# Fitting a minibinder to a decarboxylase surface

The binder covers a patch of 2-oxo-4-hydroxy-4-carboxy-5-ureidoimidazoline decarboxylase where two loops lie among helices. One loop presents a pair of histidines and a proline, the other a run of hydrophobic and small residues, and several arginines bring positive charge to the surface.

Target sequence: MLLEEFNRADRDEAVAALRPCVDVGRWYEGLVDRRPFPSIEALVTQATVVAEPFTPREIASALAHHPRIGERSQGDSRESTLSRSEQAGVDPSDAEIQEALRAGNIAYEERFGRVFLIRAAGRSAAEILASLQERLQNDPEVEDLVVAEQLSEIALLRLRGTVTA

Starting minibinder, 87 residues: MREENRFLLRILEEALEEAEEELEEDPGDGELRIYYNDLLALIEQVEEDPDFAASVIQVYIAQLPGEMGERLADLYDEYEEYVEANQ

This is the structural model for those sequences.
């Protein structure tokens, strides 16, 4: 959708265009109600500000329909990785990193009641695992702010793909 | 490349083909465009890294809402079934 079309769209059409970016009413309605925007950069700047930060309730709502690793496991073949790591001084293998990511994601979902949200494309398994292990130790209030930041970044990427000059 | 990574490429390429078909019907869908570009990036990672950890795909799936996330998760389940069958 061109920016000019977005600016002229009726309210329901404009809302329908933005809602897939992040399903937070305060964000997409706040943007629609501030039309017209003179540029994509003005739109993106406002999108950064409108709902900073997302509240814990908004986070929970936005992530409610995301598939959880723990809820999809139908043949939960939790193979123990401990038997391979008993050797002193042996660095984790890629298979051990893969299992640690799986187990850590399940632990995150159990502790925080939502998916572990991170931009995974372009990151290594080791980088993701380090972030997951650190964030598993966060207080819930600290973790809520981290998640709000991740959601905002994803929403901005989607917004730039949705509304173009 | 490992046989498991070859299978992983097949599920990602299937997801990419499906996303491409949906984009032909709705070229202005920004969520779908980001998903398509992310799949291209993941395919490149699998092709360039012989030790690619498939759990990166599981982490990526958590980023995806609704039907898109469930579809890629179903394809990933096929990969896990393949790996178990070839232990």
């Amino acid at each position: 959708m061109l920016l000019e079309e977005f600016n002229r769209a009726d309210r329901d059409e404009a809302v329908a265009a933005l809602r897939p970016c992040v399903d937070v009413g305060r964000w997409y309605e706040g943007l629609v109600d501030r039309r017209p925007f003179p540029s994509i950069e003005a739109l993106v700047t406002q999108a950064t500000v409108v709902a900073e930060p997302f509240t814990p309730r908004e986070i929970a709502s936005a992530l409610a329909h995301h598939p959880r690793i723990g809820e999809r496991s139908q043949g939960d073949s939790r193979e123990s990785t401990l038997s391979r790591s008993e050797q002193a001084g042996v660095d984790p293998s890629d298979a051990e990193i893969q299992e640690a990511l799986r187990a850590g994601n399940i632990a995150y979902e159990e502790r925080f009641g939502r998916v572990f949200l991170i931009r995974a494309a372009g990151r290594s398994a080791a980088e993701i695992l380090a972030s997951l292990q650190e964030r598993l130790q966060n207080d819930p209030e600290v973790e809520d702010l981290v998640v709000a930041e991740q959601l905002s970044e994803i929403a901005l990427l989607r917004l730039r793909g949705t509304v173009t000059a | 490349m490992r046989e498991e990574n070859r299978f992983l490429l097949r599920i990602l390429e299937e997801a990419l083909e499906e996303a491409e078909e949906e984009l032909e019907e709705d070229p202005g869908d920004g969520e779908l465009r980001i998903y398509y570009n992310d799949l291209l990036a993941l395919i490149e990672q699998v092709e360039e890294d012989p030790d690619f950890a498939a759990s990166v795909i599981q982490v990526y799936i958590a980023q995806l809402p609704g039907e898109m996330g469930e579809r890629l998760a179903d394809l990933y389940d096929e990969y896990e079934e393949y790996v178990e069958a070839n232990q």

All structures and binding effects described here are computed, not measured. Each trial makes its substitutions in the binder, starting from the best design so far, and is compared with that design.

## Trial 1: Gln58 to Leu

True or false: changing Gln58 to Leu makes the binder hold the target less tightly?

Prediction: False; modelled binding is tighter. In binder helix 3, Gln58 rests against target Ile69, whereas leucine meets target Leu101 and Arg102. A nonpolar side chain probably suits these largely hydrophobic surroundings better than an amide. Binder Glu31 loses its salt bridge to target Arg158, but Leu58 is carried forward.

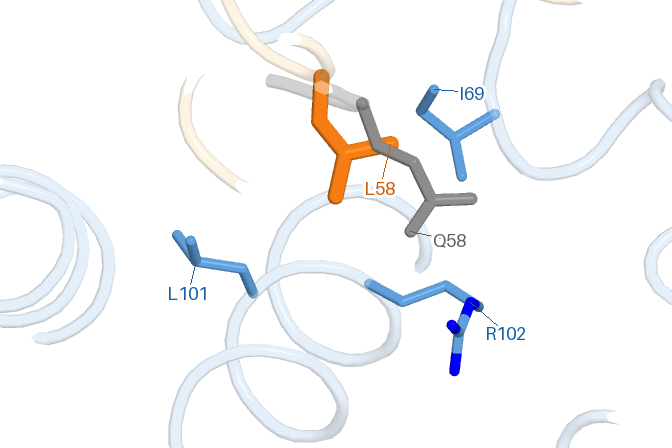
Gln58 to Leu beside target Ile69, Leu101 and Arg102, with the old side chain gray, the new one orange and target residues blue. These views use one predicted model apiece and draw its polar contacts as dashes; the text goes by what most predictions agree on, which may be fewer bonds.

## Trial 2: Pro65 to Glu and Ala73 to Ser

What do Pro65 to Glu and Ala73 to Ser do to binding?

Prediction: They greatly impair computed binding and are dropped. Loop residue Pro65 only grazes target His65 and His66, while glutamate hydrogen-bonds to His66 and pairs with target Arg158. In helix 4, position 73 trades packing against target Arg72 for a hydrogen bond. However, the binder shifts, and its Gly66 loses a backbone hydrogen bond to target His65. Proline's rigidity may help shape this loop.

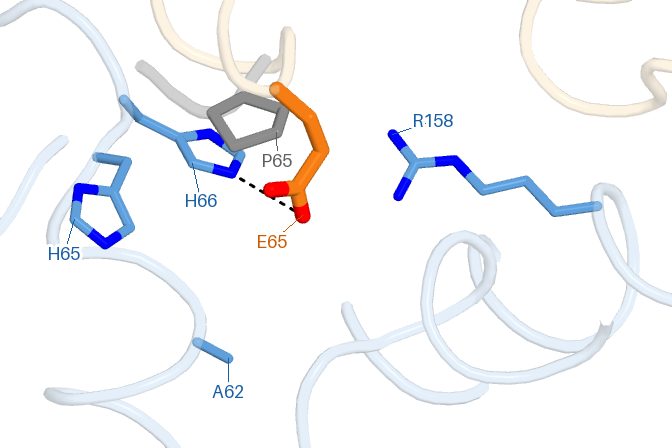
Pro65 to Glu, with target His65, His66 and Arg158.

## Trial 3: Leu58 to Gln and Gly66 to Thr

Would Leu58 to Gln with Gly66 to Thr make binding weaker or stronger?

Prediction: Much weaker binding is expected, so neither stays. Position 58 leaves target Leu101 and Arg102 for Ile69, undoing the earlier gain. In the binder loop, Thr66 touches target His65 but lacks glycine's backbone hydrogen bond to it, and the binder moves. A branched side chain may restrict the backbone here.

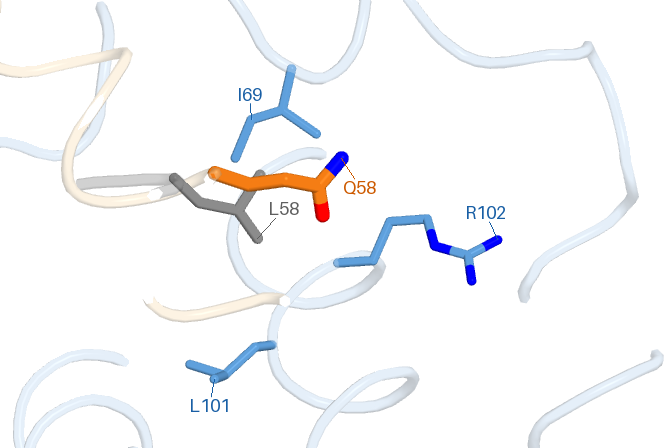
Leu58 to Gln, with target Ile69, Leu101 and Arg102.

## Trial 4: Arg2 to Met and Leu64 to Arg

Does the binder gain or lose affinity with Arg2 to Met and Leu64 to Arg?

Prediction: It loses a great deal of predicted affinity, and both are discarded. Near the binder's N terminus, methionine gives up Arg2's salt bridge to target Asp94. Loop residue Leu64 has only glancing contacts, whereas arginine puts positive charge beside target Arg158. Lost attraction and new repulsion could both contribute.

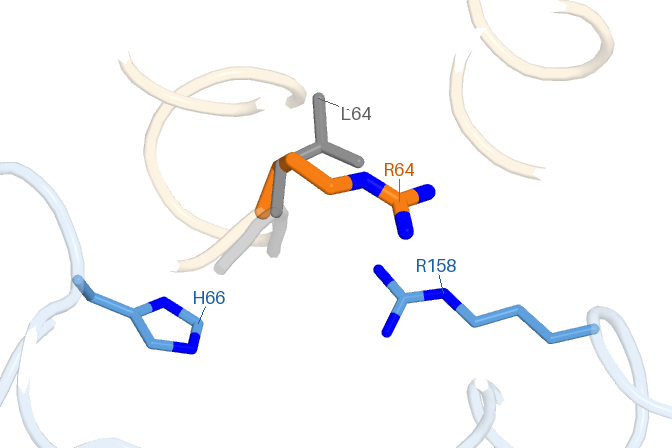
Leu64 to Arg, with target His66 and Arg158.

## Trial 5: Ala53 to Ser and Val59 to Phe

Weaker or stronger: the binder with Ala53 to Ser and Val59 to Phe?

Prediction: Stronger, as modelled, and both are carried forward. Val59 in helix 3 contacts target Ile118, Ala120 and Ile128. Phenylalanine keeps both isoleucines and also reaches target Ile69, Leu101, Asn105 and Phe116. Loop position 53 makes only faint contact before and after. Better filling of a hydrophobic pocket is the likeliest explanation, although neither substitution is tested alone.

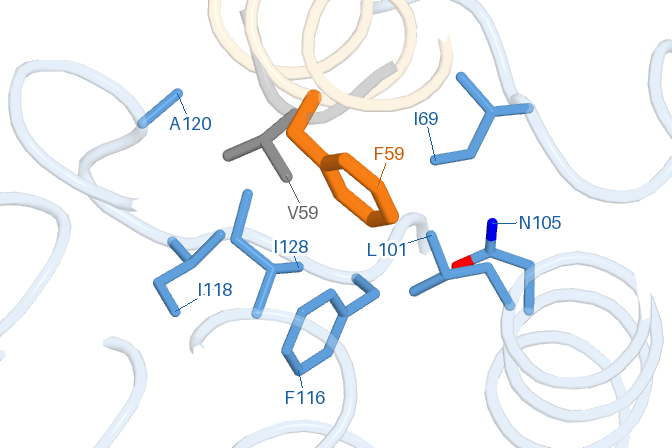
Val59 to Phe among target Ile69, Leu101, Asn105, Phe116, Ile118 and Ile128.

## Trial 6: Glu4 to Arg

True or false: the Glu4 to Arg variant binds less tightly than the best design so far?

Prediction: False; computed binding is roughly equal, and Glu4 stays. This helix 1 glutamate has no lasting target contact, and arginine merely brushes target Gly89 and Val90. The position seems too peripheral for a charge reversal to matter.

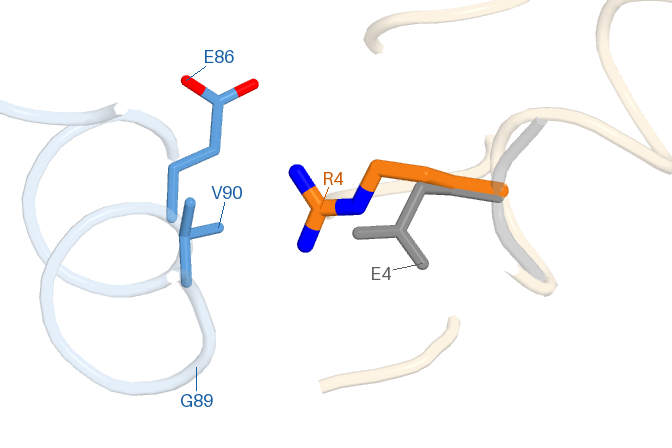
Glu4 to Arg, with target Glu86, Gly89 and Val90.

## Trial 7: Asp38 to Tyr and Gln63 to His

What do Asp38 to Tyr and Gln63 to His do to binding?

Prediction: They severely impair predicted binding and are dropped. Asp38 in helix 2 only skims target Arg158. Gln63 in helix 3 does more, lying against target Ile154 and hydrogen-bonding to the target's Ala120 backbone and, through its own backbone, to Arg158. Histidine may not match glutamine's reach, but the variant cannot be placed reliably, so its contacts are unknown.

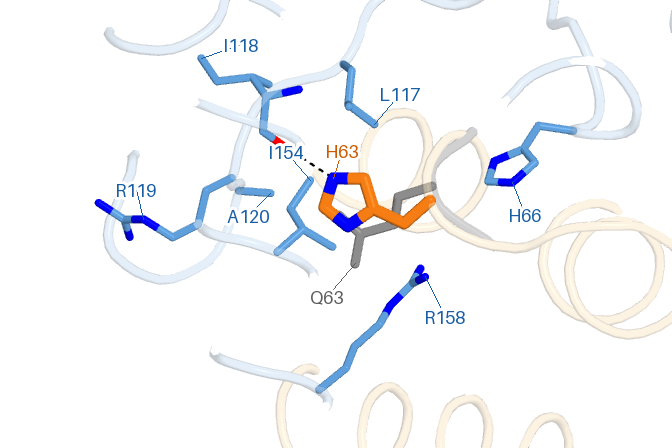
Gln63 to His, with target His66, Ala120, Ile154 and Arg158.

## Trial 8: Phe59 to Asp and Tyr60 to Phe

Would Phe59 to Asp with Tyr60 to Phe weaken or strengthen binding?

Prediction: Far weaker binding is expected, and neither is kept. Beforehand, Phe59 fills the hydrophobic pocket and its helix 3 neighbor Tyr60 covers target Ala120 and Ala121. No dependable arrangement emerges for the variant. Burying aspartate's charge would probably be costly, and losing the tyrosine hydroxyl may add to the damage.

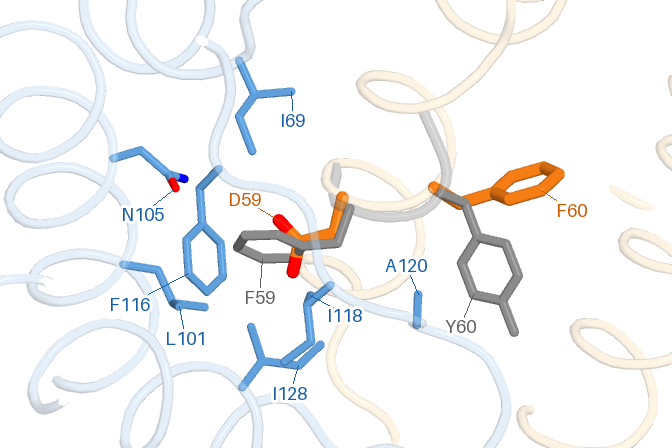
Phe59 to Asp and Tyr60 to Phe, laid onto the earlier design's pose, with target Ile69, Leu101, Phe116, Ile118 and Ala120.

## Trial 9: Gly30 to Ala and Asn37 to Asp

Is affinity gained or lost with Gly30 to Ala and Asn37 to Asp?

Prediction: Computed affinity is lost, so both helix 2 substitutions are dropped. Gly30 grazes target Pro20, while alanine presses against both Pro20 and Ala17. Position 37 stays in slight contact with target Gly161. The binder shifts, and its Phe59 loses target Leu101 and Asn105, suggesting that changes at the edge can disturb the central pocket.

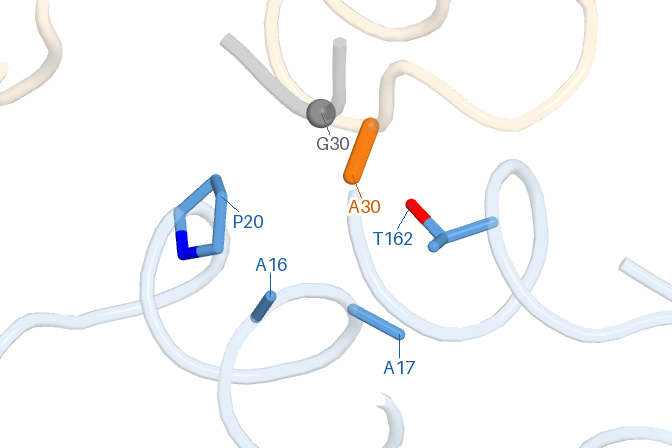
Gly30 to Ala, with target Ala17 and Pro20.

## Trial 10: Gln45 to Ala and Ser53 to Asp

Weaker or stronger: the binder with Gln45 to Ala and Ser53 to Asp?

Prediction: Much weaker, as computed, and neither stays. Alanine removes the hydrogen bond from Gln45 in helix 2 to the backbone of target Arg123. Loop residue Asp53 turns serine's faint contacts into a hydrogen bond with target Gln98 and packing against Ala125. The lost bond may outweigh these gains, or the new charge may sit poorly near target Asp94.

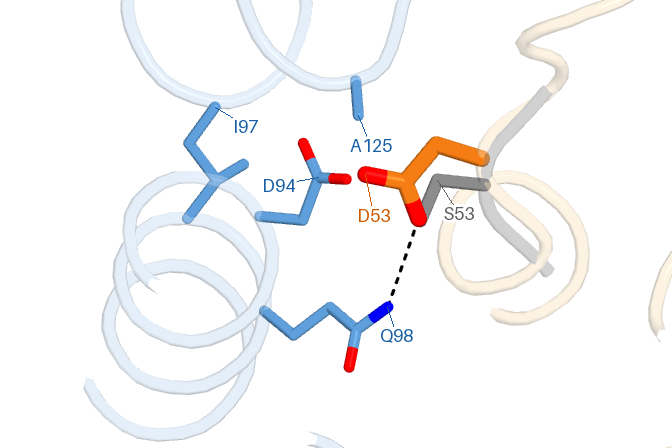
Ser53 to Asp, with target Asp94, Gln98 and Ala125.

## Trial 11: Ile34 to Ala and Tyr60 to Trp

True or false: Ile34 to Ala with Tyr60 to Trp loosens binding?

Prediction: False; modelled binding is about the same, and neither is adopted. Alanine in helix 2 surrenders most of Ile34's contact with target Pro20 and Arg158, while tryptophan covers target Ala120 and Ala121 as tyrosine does. A new salt bridge from binder Asp38 to target Arg158 may help compensate.

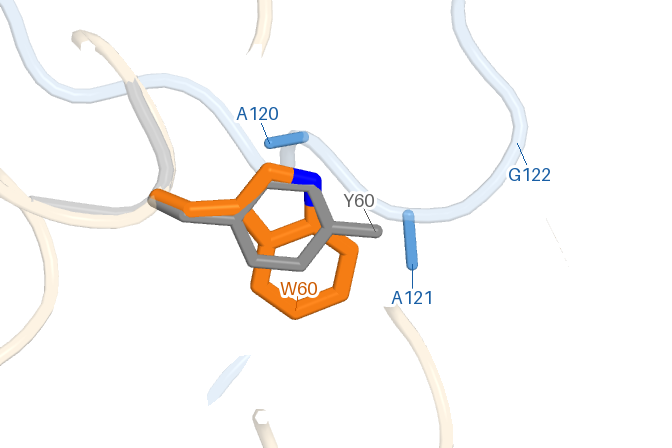
Tyr60 to Trp, with target Ala120, Ala121 and Gly122.

## Trial 12: Glu31 to Asp and Tyr60 to Asp

How do Glu31 to Asp and Tyr60 to Asp affect binding?

Prediction: They sharply impair predicted binding and are discarded. Beforehand, Glu31 in helix 2 leans on target Pro20, and Tyr60 on target Ala120 and Ala121. The variant's placement is too uncertain to assign contacts, but a short, charged side chain is plausibly a poor replacement for a ring lying over alanines.

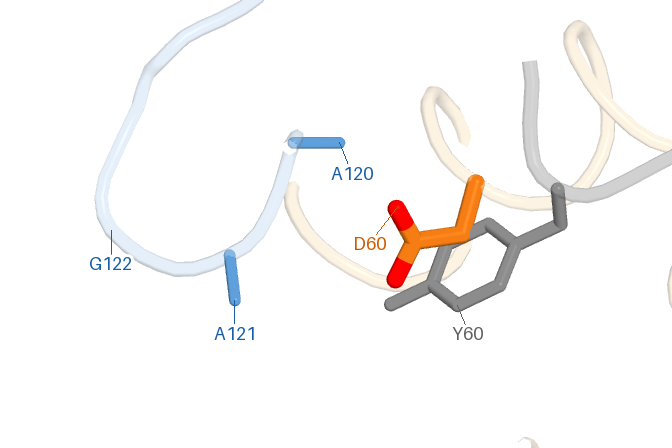
Tyr60 to Asp, with target Ala120, Ala121 and Gly122.

## Trial 13: Tyr60 to Phe and Glu70 to Asp

Would Tyr60 to Phe with Glu70 to Asp make binding weaker or stronger?

Prediction: Much weaker binding is expected, so both are dropped. Phenylalanine loses target Ala121 and scarcely reaches Ala120. In helix 4, Asp70 loses glutamate's slight contact with target Arg72. The binder shifts, separating its Phe59 from target Ile118 and its Gln63 from target Ile154. Position 60 may prefer a ring that can donate a hydrogen bond, as tyrosine and tryptophan can, though Asp70 could share the blame.

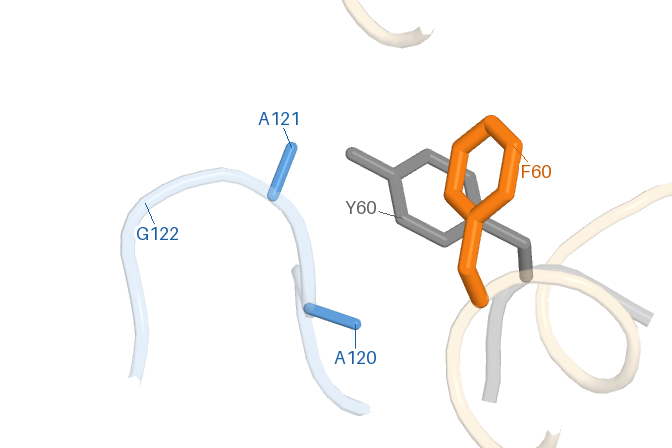
Tyr60 to Phe, with target Ala120, Ala121 and Gly122.

## Trial 14: Ser55 to Met and Ile61 to Leu

Does the binder gain or lose affinity with Ser55 to Met and Ile61 to Leu?

Prediction: It loses modelled affinity, and neither helix 3 substitution stays. The binder sits differently: position 55 moves from the fringe of target Gln98 and Leu101 to Leu82, and position 61 from target Pro67 to Ala120 and Ala121. The new side chain shapes may not fit the original orientation.

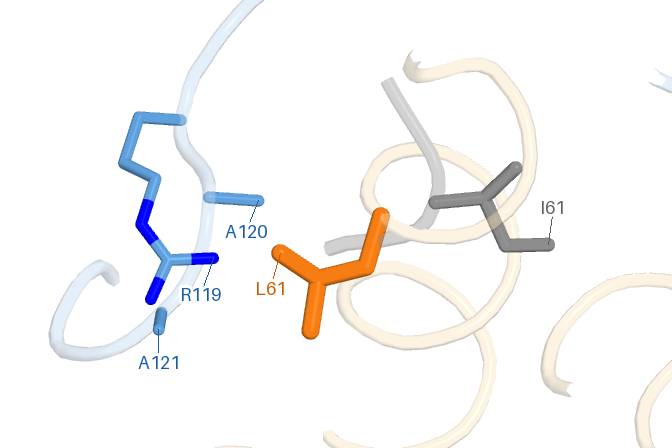
Ile61 to Leu, with the old binder laid onto the new pose beside target Arg119, Ala120 and Ala121.

## Trial 15: Gln87 to Asp

Weaker or stronger: the binder with Gln87 to Asp?

Prediction: Neither; computed binding is about equal, and Gln87 stays. This C-terminal binder residue rests against target Arg84, which aspartate only brushes. No salt bridge forms, perhaps because the chain end is mobile.

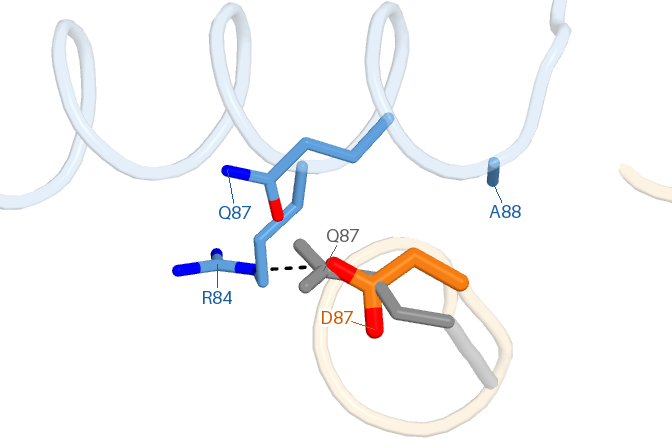
Binder Gln87 to Asp, with the target's Arg84, Gln87 and Ala88.

## Trial 16: Leu64 to Glu and Glu80 to Trp

True or false: Leu64 to Glu with Glu80 to Trp makes binding less tight?

Prediction: False; predicted binding is tighter, and both are kept. Loop position 64 exchanges a backbone hydrogen bond to target His66 for a salt bridge with target Arg158, while binder Pro65 settles against His66. In helix 4, position 80 trades a salt bridge with target Arg84 for packing against target Gln98. Charge complementarity would fit both this result and the setback with Arg64, but tryptophan's broad surface may also contribute.

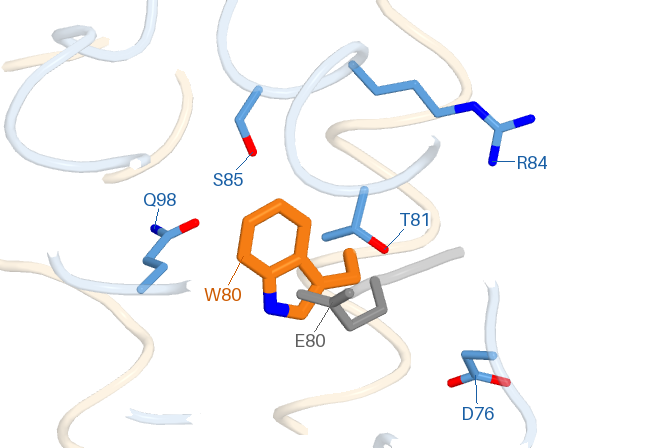
Glu80 to Trp, with target Thr81, Arg84 and Gln98.

## What this target wants from a binder

The best design overall carries Gln58 to Leu, Ala53 to Ser, Val59 to Phe, Leu64 to Glu and Glu80 to Trp. It is predicted to bind far better than the start, with a confidently modelled interface.

Final sequence: MREENRFLLRILEEALEEAEEELEEDPGDGELRIYYNDLLALIEQVEEDPDFSASVILFYIAQEPGEMGERLADLYDEYWEYVEANQ

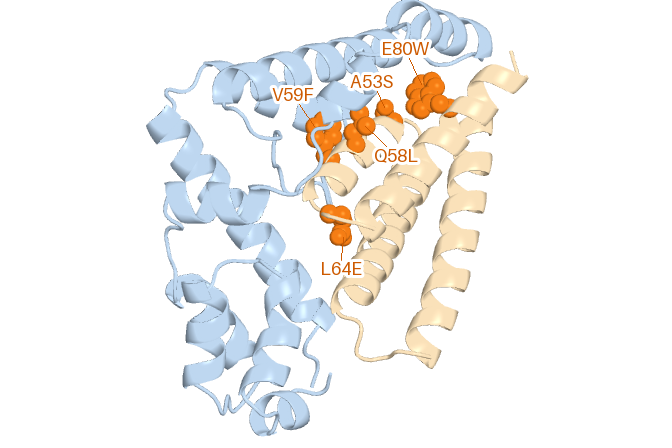
The whole final complex, with the target pale blue, the binder pale orange and side chains that differ from the start as orange spheres.

The predictions favor an interface centered on binder helix 3. Position 59 suits a large hydrophobic ring in the pocket lined by target Ile69, Leu101, Phe116, Ile118 and Ile128. Position 58 suits leucine, the only improvement tested alone, which ends up against target Ile69 and Arg72. Position 60 appears to need an aromatic hydrogen-bond donor, and in the final model Tyr60 bonds to the backbone of target Ala121.

Around this core, the favored binder keeps Gln45 and Gln63 for hydrogen bonds to the target backbone and places Trp80 against target Gln98. Its charges complement the surface: binder Arg2 meets target Asp94, while binder Glu64, Asp77 and Glu84 meet target Arg158, Arg72 and Arg84, respectively.

Although the evidence comes from paired substitutions, the predictions argue against aspartate at binder positions 59 and 60, phenylalanine at 60, positive charge beside target Arg158, and replacing the binder's Pro65 or Gly66. They favor new contacts that leave the central helix seated.